The starting design is a 79-residue minibinder that lays its second helix along a largely helical face of FliT, a flagellar protein from Pseudomonadaceae.

Target sequence: MTEEKEKKELIPGSAALGMSHWQCIDLMERAEDTLESVISSLTYLIHQERQKAQPDAALIAEWEALDDVVFNLDHSGLLDADVETYQRVISTYQQRNKELNEVVNRYMAAAKD

Starting design: SEAEAIDAELVEAKEQAGREFIQALADYIEQSAEVLADGDIDPLEAEFRLKVLGQTLFHYGQQFTHAARRVYFFRLEQQ

Folding the sequences together gives this model.
Amino acid sequence: MTEEKEKKELIPGSAALGMSHWQCIDLMERAEDTLESVISSLTYLIHQERQKAQPDAALIAEWEALDDVVFNLDHSGLLDADVETYQRVISTYQQRNKELNEVVNRYMAAAKD
Amino acid sequence: SEAEAIDAELVEAKEQAGREFIQALADYIEQSAEVLADGDIDPLEAEFRLKVLGQTLFHYGQQFTHAARRVYFFRLEQQ
Repeated sequence: MTEEKEKKELIPGSAALGMSHWQCIDLMERAEDTLESVISSLTYLIHQERQKAQPDAALIAEWEALDDVVFNLDHSGLLDADVETYQRVISTYQQRNKELNEVVNRYMAAAKD
Repeated sequence: SEAEAIDAELVEAKEQAGREFIQALADYIEQSAEVLADGDIDPLEAEFRLKVLGQTLFHYGQQFTHAARRVYFFRLEQQ
């Protein structure tokens, strides 16, 4: 008798961790929302720095490099990602998002001249 | 039944997100054309506006995907 295949898991590794489909959906959406917020902050910051009389090219390059990483992750890098990857994305980029939001607030205050 | 009521709510949320996504696409097409037609706009400002418009469209696509996933997995749970 052929042994029945395991139930398909929504996220690789989720079945072994006993995650419900709803827990998997929450994990994916939190990661995606976090990445979207980081991308939005970077778009604003790069634009504001480019508008300065003396733009800091090294800072723009740093932000553009992060934007490229996060954009690729948000648009393709989470395809077939496992639970560990989603968790790492959330923990890493929630912290980055906090840091970027503080910078955004400073740029917004400076731009109101 | 309760399951049928929940399914209907999730389907309606997906349909609403779909209508919003379609509208976001229409807005993207119209507003990007306005940016491109502005002969006096600074190129960096145009690039920024087009990028923000694209991000807005992407956001609505993501929201539709989230709603569609909920319908799919609710129905899977009912099997």

At one end of that helix, the binder's Leu44, Glu45, Glu47 and Phe48 gather around the target's Thr43, His47 and Arg50. Through the middle, Lys51, Gln55, Phe58 and His59 meet the target's Glu36, Ile39, Thr43, Asp67, Asp74 and His75. Farther along, His66, Arg69 and Arg70 face the target's Glu29 and Glu32, while Phe73 and Phe74 rest on a patch formed by its Leu10, His21, Trp22 and Ile25. All structures and outcomes here are computed predictions of the interface, and none has been measured.

## Candidate 1: K51F

The thing to know about K51F is that it weakens the predicted interaction. The binder's Lys51 packs against the target's Thr43 and forms a salt bridge with its Asp67. Phenylalanine keeps the packing but has no charge to offer the carboxylate, which probably accounts for the loss. The starting design remains the running best.

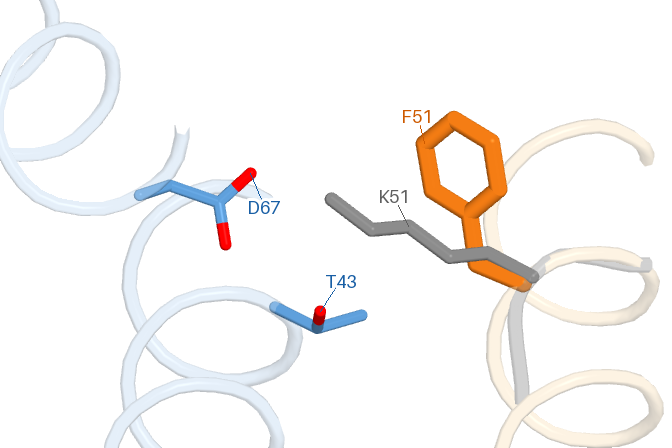
K51F beside the target's Thr43 and Asp67, with the old side chain in gray, the new one in orange and target residues in blue. Only one of the repeated predictions is pictured each time, with dashes for its possible hydrogen bonds; the description keeps to bonds found in a majority of the models.

## Candidate 2: F73Y

Predicted binding with F73Y holds about level. Tyrosine lies against the target's Leu10, His21 and Ile25 just as phenylalanine does. The patch seems to have room for the hydroxyl without making any use of it, and Phe73 stays.

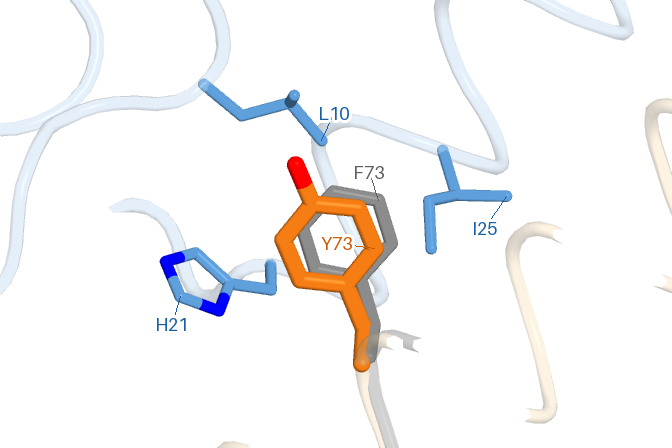
F73Y with the target's Leu10, His21 and Ile25.

## Candidate 3: F48I

F48I makes predicted binding much weaker. The binder's Phe48 packs against the target's Thr43 and His47, and with isoleucine the complex has no reliable placement, so there are no new contacts to read. A shorter, branched side chain plausibly cannot cover the surface that a flat ring does. Phe48 is retained.

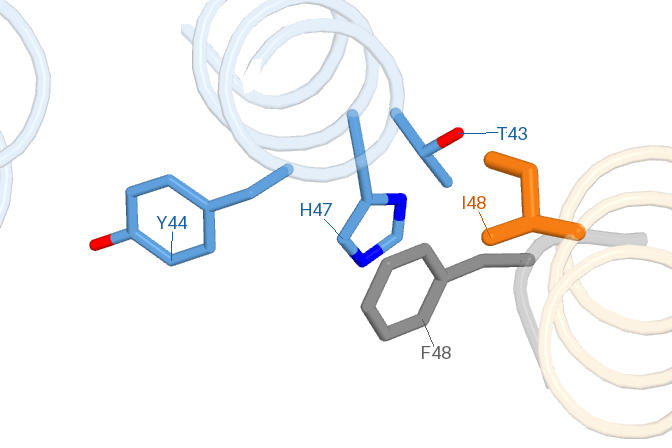
F48I with the target's Thr43, Tyr44 and His47.

## Candidate 4: L44D

Set against the running best, L44D comes out roughly equivalent in predicted binding. Leucine packs on the target's Arg50, whereas aspartate only grazes its His47 and forms no salt bridge with the arginine. The leucine's packing appears to be worth little, but the change brings no gain and is dropped.

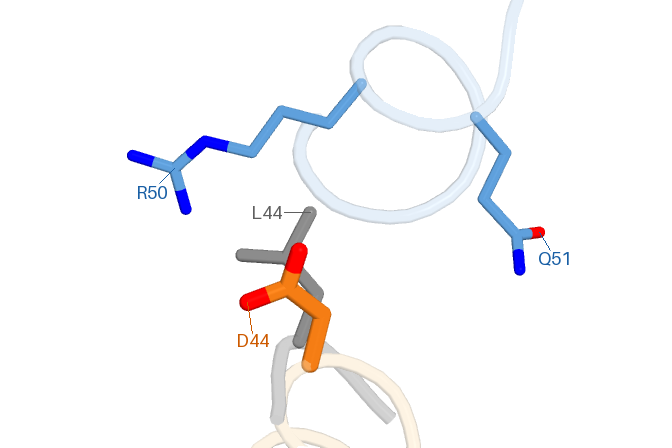
L44D near the target's Arg50 and Gln51.

## Candidate 5: R69G

For R69G, the calculation gives far weaker binding. The binder's Arg69 forms a salt bridge with the target's Glu32, and the glycine variant cannot be placed with confidence. Glycine removes the whole side chain and also tends to destabilize a helix, so the damage need not come from the lost charge. Arg69 stays.

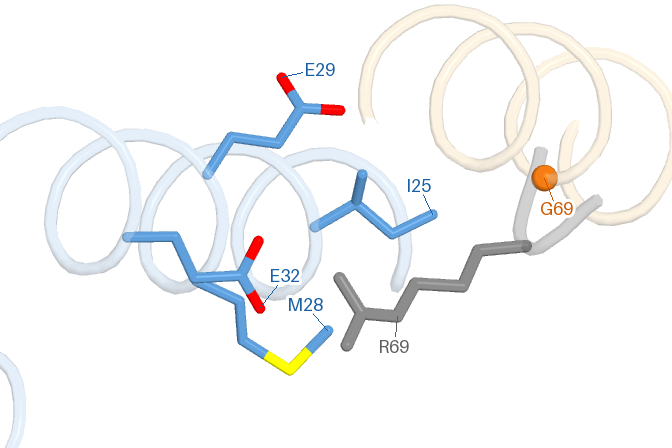
R69G with the target's Ile25, Met28, Glu29 and Glu32.

## Candidate 6: F58Y

There is reason to expect that F58Y leaves binding about where it was. Tyrosine preserves the ring's packing on the target's Asp74 and His75 and adds a hydrogen bond to the Asp74 backbone. That bond may merely repay the cost of taking the hydroxyl out of water. The change is not carried forward.

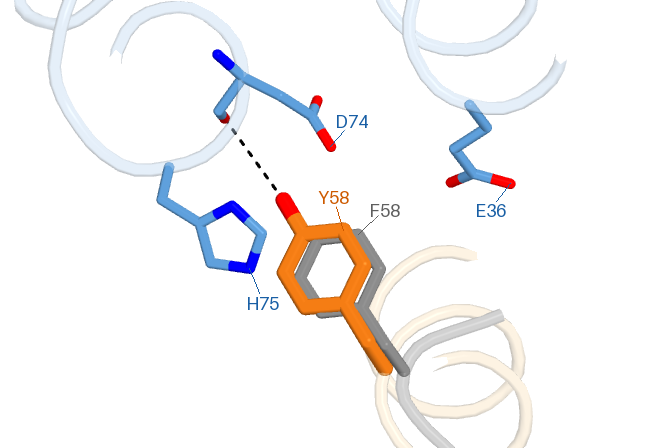
F58Y with the target's Glu36, Asp74 and His75.

## Candidate 7: F48I, F58N and F74I

What matters about F48I, F58N and F74I together is that they greatly weaken the predicted interaction. The binder gives up the rings that sit on the target's Thr43 and His47, on Asp74 and His75, and on Trp22, and no dependable arrangement emerges. F48I alone already causes a large drop, so we learn little about the other two. All three are discarded.

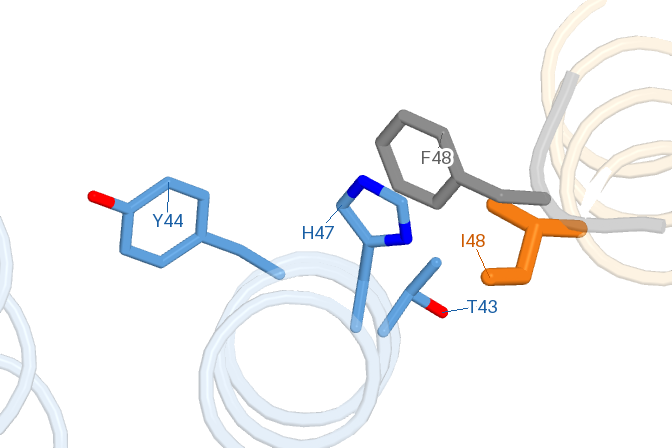
F48I, one of this candidate's changes, with the target's Thr43, Tyr44 and His47.

## Candidate 8: D42L, Q62Y and E77I

Predicted binding with D42L, Q62Y and E77I worsens sharply, and the binder's position becomes uncertain. The original residues only skim the target: Asp42, in a loop, near its Gln51; Gln62 near its Glu32 and Asp74; and Glu77 near its His21 and Trp22. Such light contacts do not explain the drop. Crowding by tyrosine or the loss of polar surface might, but no single change can be blamed, and none is kept.

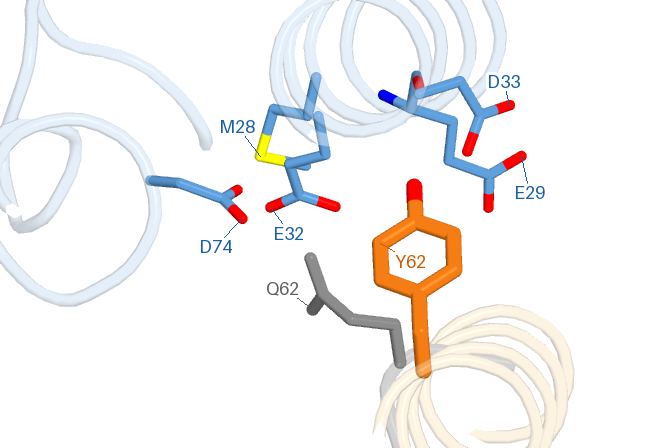
Q62Y, with the variant laid onto the earlier design's pose, among the target's Met28, Glu29, Glu32, Asp33 and Asp74.

## Candidate 9: K51H

K51H makes modelled binding weaker. Histidine packs on the target's Thr43 and even hydrogen-bonds to it, but the salt bridge to the target's Asp67 is gone. Histidine is shorter than lysine and mostly neutral, and since phenylalanine loses the same bridge, the position seems to need a positive charge on a long arm. Lys51 stays.

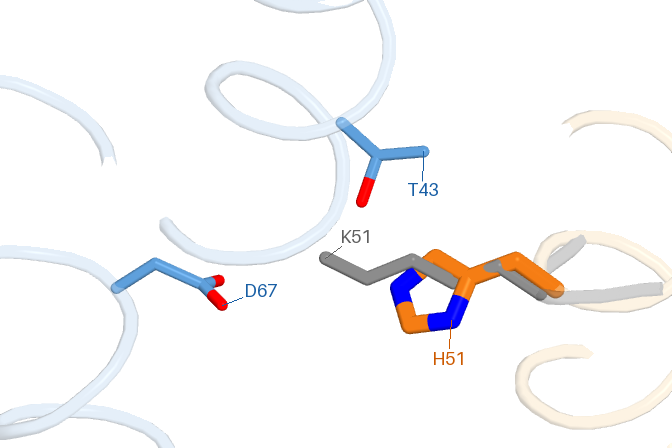
K51H with the target's Thr43 and Asp67.

## Candidate 10: Q62S

Compared with the running best, Q62S is predicted to bind better. Glutamine merely brushes the target's Glu32 and Asp74, while serine hydrogen-bonds to Glu32. Other binder residues shift too: Leu10, on the first helix, gains packing on the target's Trp22, and His66 on its Met28. Arg69 trades its Glu32 salt bridge for packing on the target's Ile25, which Phe73 lets go, so that bridge appears dispensable. The smaller side chain may let the helix settle more comfortably. This becomes the running best.

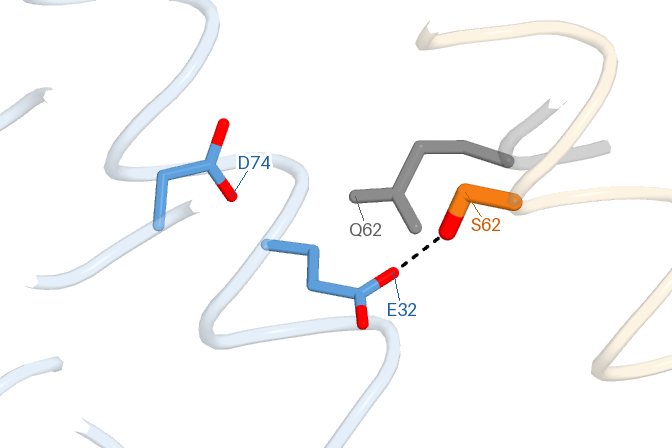
Q62S with the target's Glu32 and Asp74.

## Candidate 11: L44N

Computed binding for L44N is essentially unaltered. Leucine's packing on the target's Arg50 gives way to glancing contact with its His47 and Arg50. As with aspartate, a small polar residue does about as well, suggesting a tolerant position at the rim. The running best keeps Leu44.

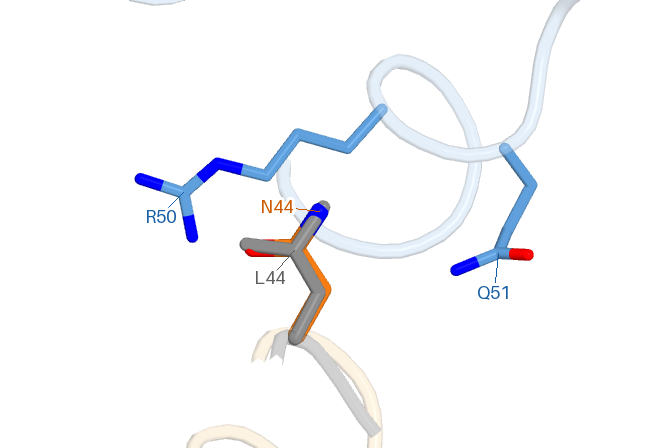
L44N near the target's Arg50 and Gln51.

## Candidate 12: E47A

We can expect E47A to make binding weaker. The binder's Glu47 forms a salt bridge with the target's Arg50, and alanine makes no lasting contact at all. Arg50 therefore seems to value this charged partner more than the leucine packed beside it. Glu47 is retained.

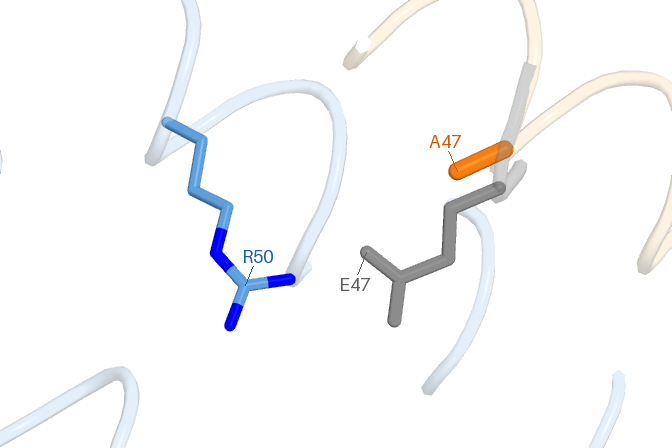
E47A with the target's Arg50.

## Candidate 13: F73H

The point about F73H is that it severely weakens the predicted interaction. In the running best, Phe73 packs on the target's Leu10 and His21; with histidine, no trustworthy pose is found. Tyrosine was tolerated in the starting design, so the patch probably wants a larger, more hydrophobic ring than imidazole. Phe73 stays.

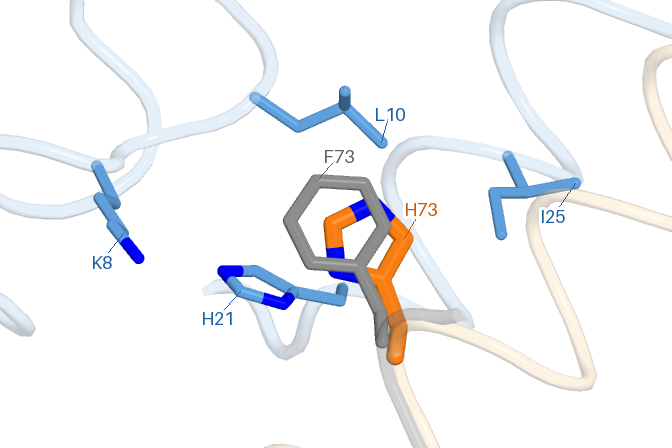
F73H with the target's Lys8, Leu10, His21 and Ile25.

## Candidate 14: E45H, E47A and F73Y

Modelled binding with E45H, E47A and F73Y falls steeply, leaving the pose unresolved. The changes replace the glutamate that hydrogen-bonds to the target's His47, the glutamate paired with its Arg50, and the ring on its Leu10 and His21. E47A alone costs less than this, and F73Y was neutral in the starting design. Losing both neighboring acids may compound the harm, although E45H is never tested alone. The set is dropped.

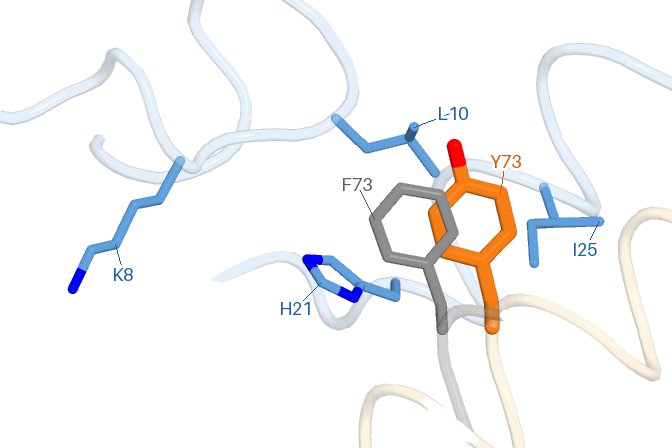
F73Y, one of this candidate's changes, with the target's Lys8, Leu10, His21 and Ile25.

## Candidate 15: R70F

R70F makes predicted binding weaker. In the running best, Arg70 packs on the target's Trp22 and Ile25 and forms salt bridges with its Asp26 and Glu29. Phenylalanine keeps the packing but loses the bridges, and the binder's Arg69 also comes off Ile25. Arginine likely suits this boundary between nonpolar and acidic surface because it can serve both, and it stays.

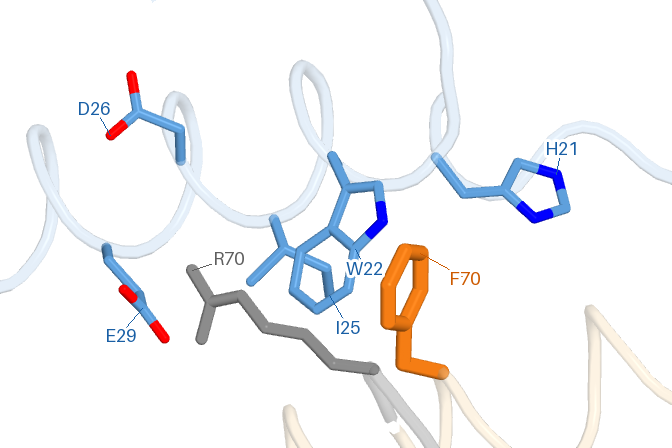
R70F with the target's His21, Trp22, Ile25, Asp26 and Glu29.

## Candidate 16: L44N, F58H and E77D

Against the running best, L44N, F58H and E77D together give better predicted binding. Asn44 again exchanges packing on the target's Arg50 for faint contact. His58 keeps a ring on the target's His75 and hydrogen-bonds to its Asp74. Asp77 just grazes the target's His21, where glutamate grazed both His21 and Trp22.

L44N alone was neutral, and a polar ring beside an aspartate is an attractive explanation. Still, neither F58H nor E77D is isolated, and tyrosine's hydrogen bond at position 58 brought no gain. All three changes enter the running best.

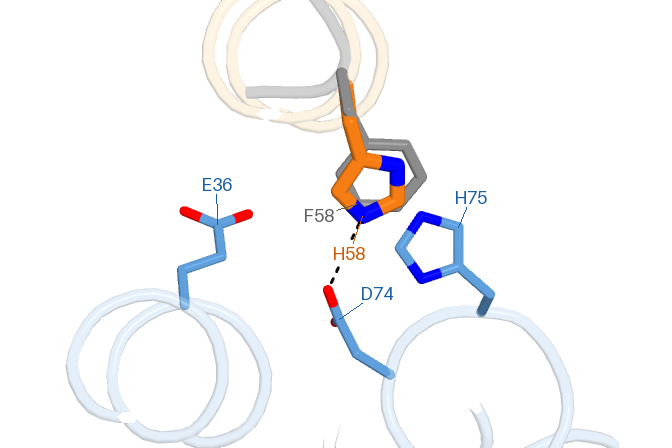
F58H, one of this candidate's changes, with the target's Glu36, Asp74 and His75.

## Candidate 17: H66S

The calculation for H66S points to tighter binding. Histidine packs on the target's Ile25, Met28 and Glu29 and hydrogen-bonds to its Glu32. Serine touches only Glu29, packing against it and forming a hydrogen bond, while the binder's Gln63 loses its own bond to that glutamate. The contacts alone do not explain the gain, though a small hydroxyl side chain may fit this acidic stretch with less strain. The change is kept.

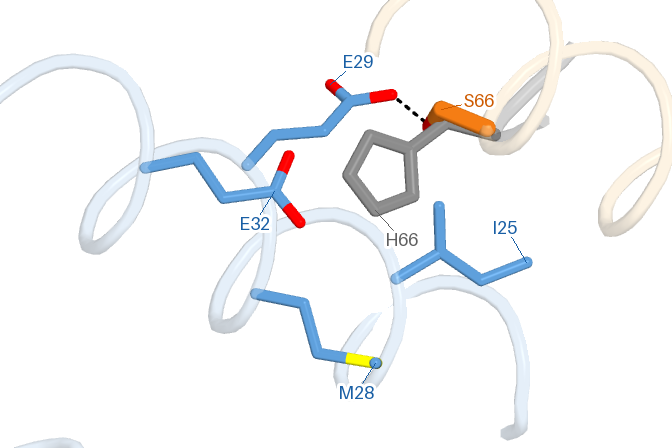
H66S with the target's Ile25, Met28, Glu29 and Glu32.

## What the target asks of a binder

The best design overall carries L44N, F58H, Q62S, H66S and E77D. It is predicted to bind far better than the start, with a confidently modelled interface.

Final design: SEAEAIDAELVEAKEQAGREFIQALADYIEQSAEVLADGDIDPNEAEFRLKVLGQTLHHYGSQFTSAARRVYFFRLDQQ

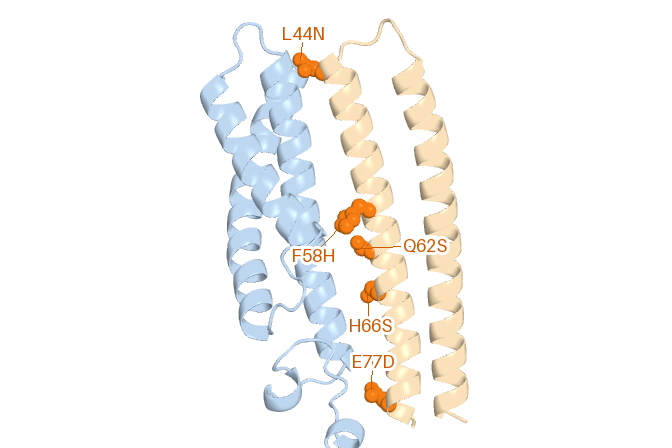
The final complex, with the target in pale blue, the binder in pale orange and side chains that differ from the start as orange spheres.

The predictions favor a helix with a large hydrophobic ring toward each end: Phe48 on the target's Thr43 and His47, and Phe73, or perhaps tyrosine, on its Leu10 and His21. They also favor long, charged side chains matched to the target's charges, with Glu47 on Arg50, Lys51 on Asp67, and Arg70 on Asp26 and Glu29. The binder's Arg69 is worth keeping too, and ends up packed on the target's Leu10, Ile25 and Met28.

Opposite the target's Glu29 and Glu32, serine is preferred at binder positions 62 and 66, although Ser62 only packs on Glu32 in the final model. His58 and Asp77, which there hydrogen-bond to the target's Asp74 and His21 respectively, are supported only as part of a combination. Position 44 is forgiving. The binder's Leu10, Glu45, Gln55, His59, Phe74 and Leu76 also contact the target, but none is tested alone.

The predictions argue against isoleucine at binder position 48, histidine at 73, glycine at 69, and neutral replacements at 47, 51 or 70, even where the packing survives.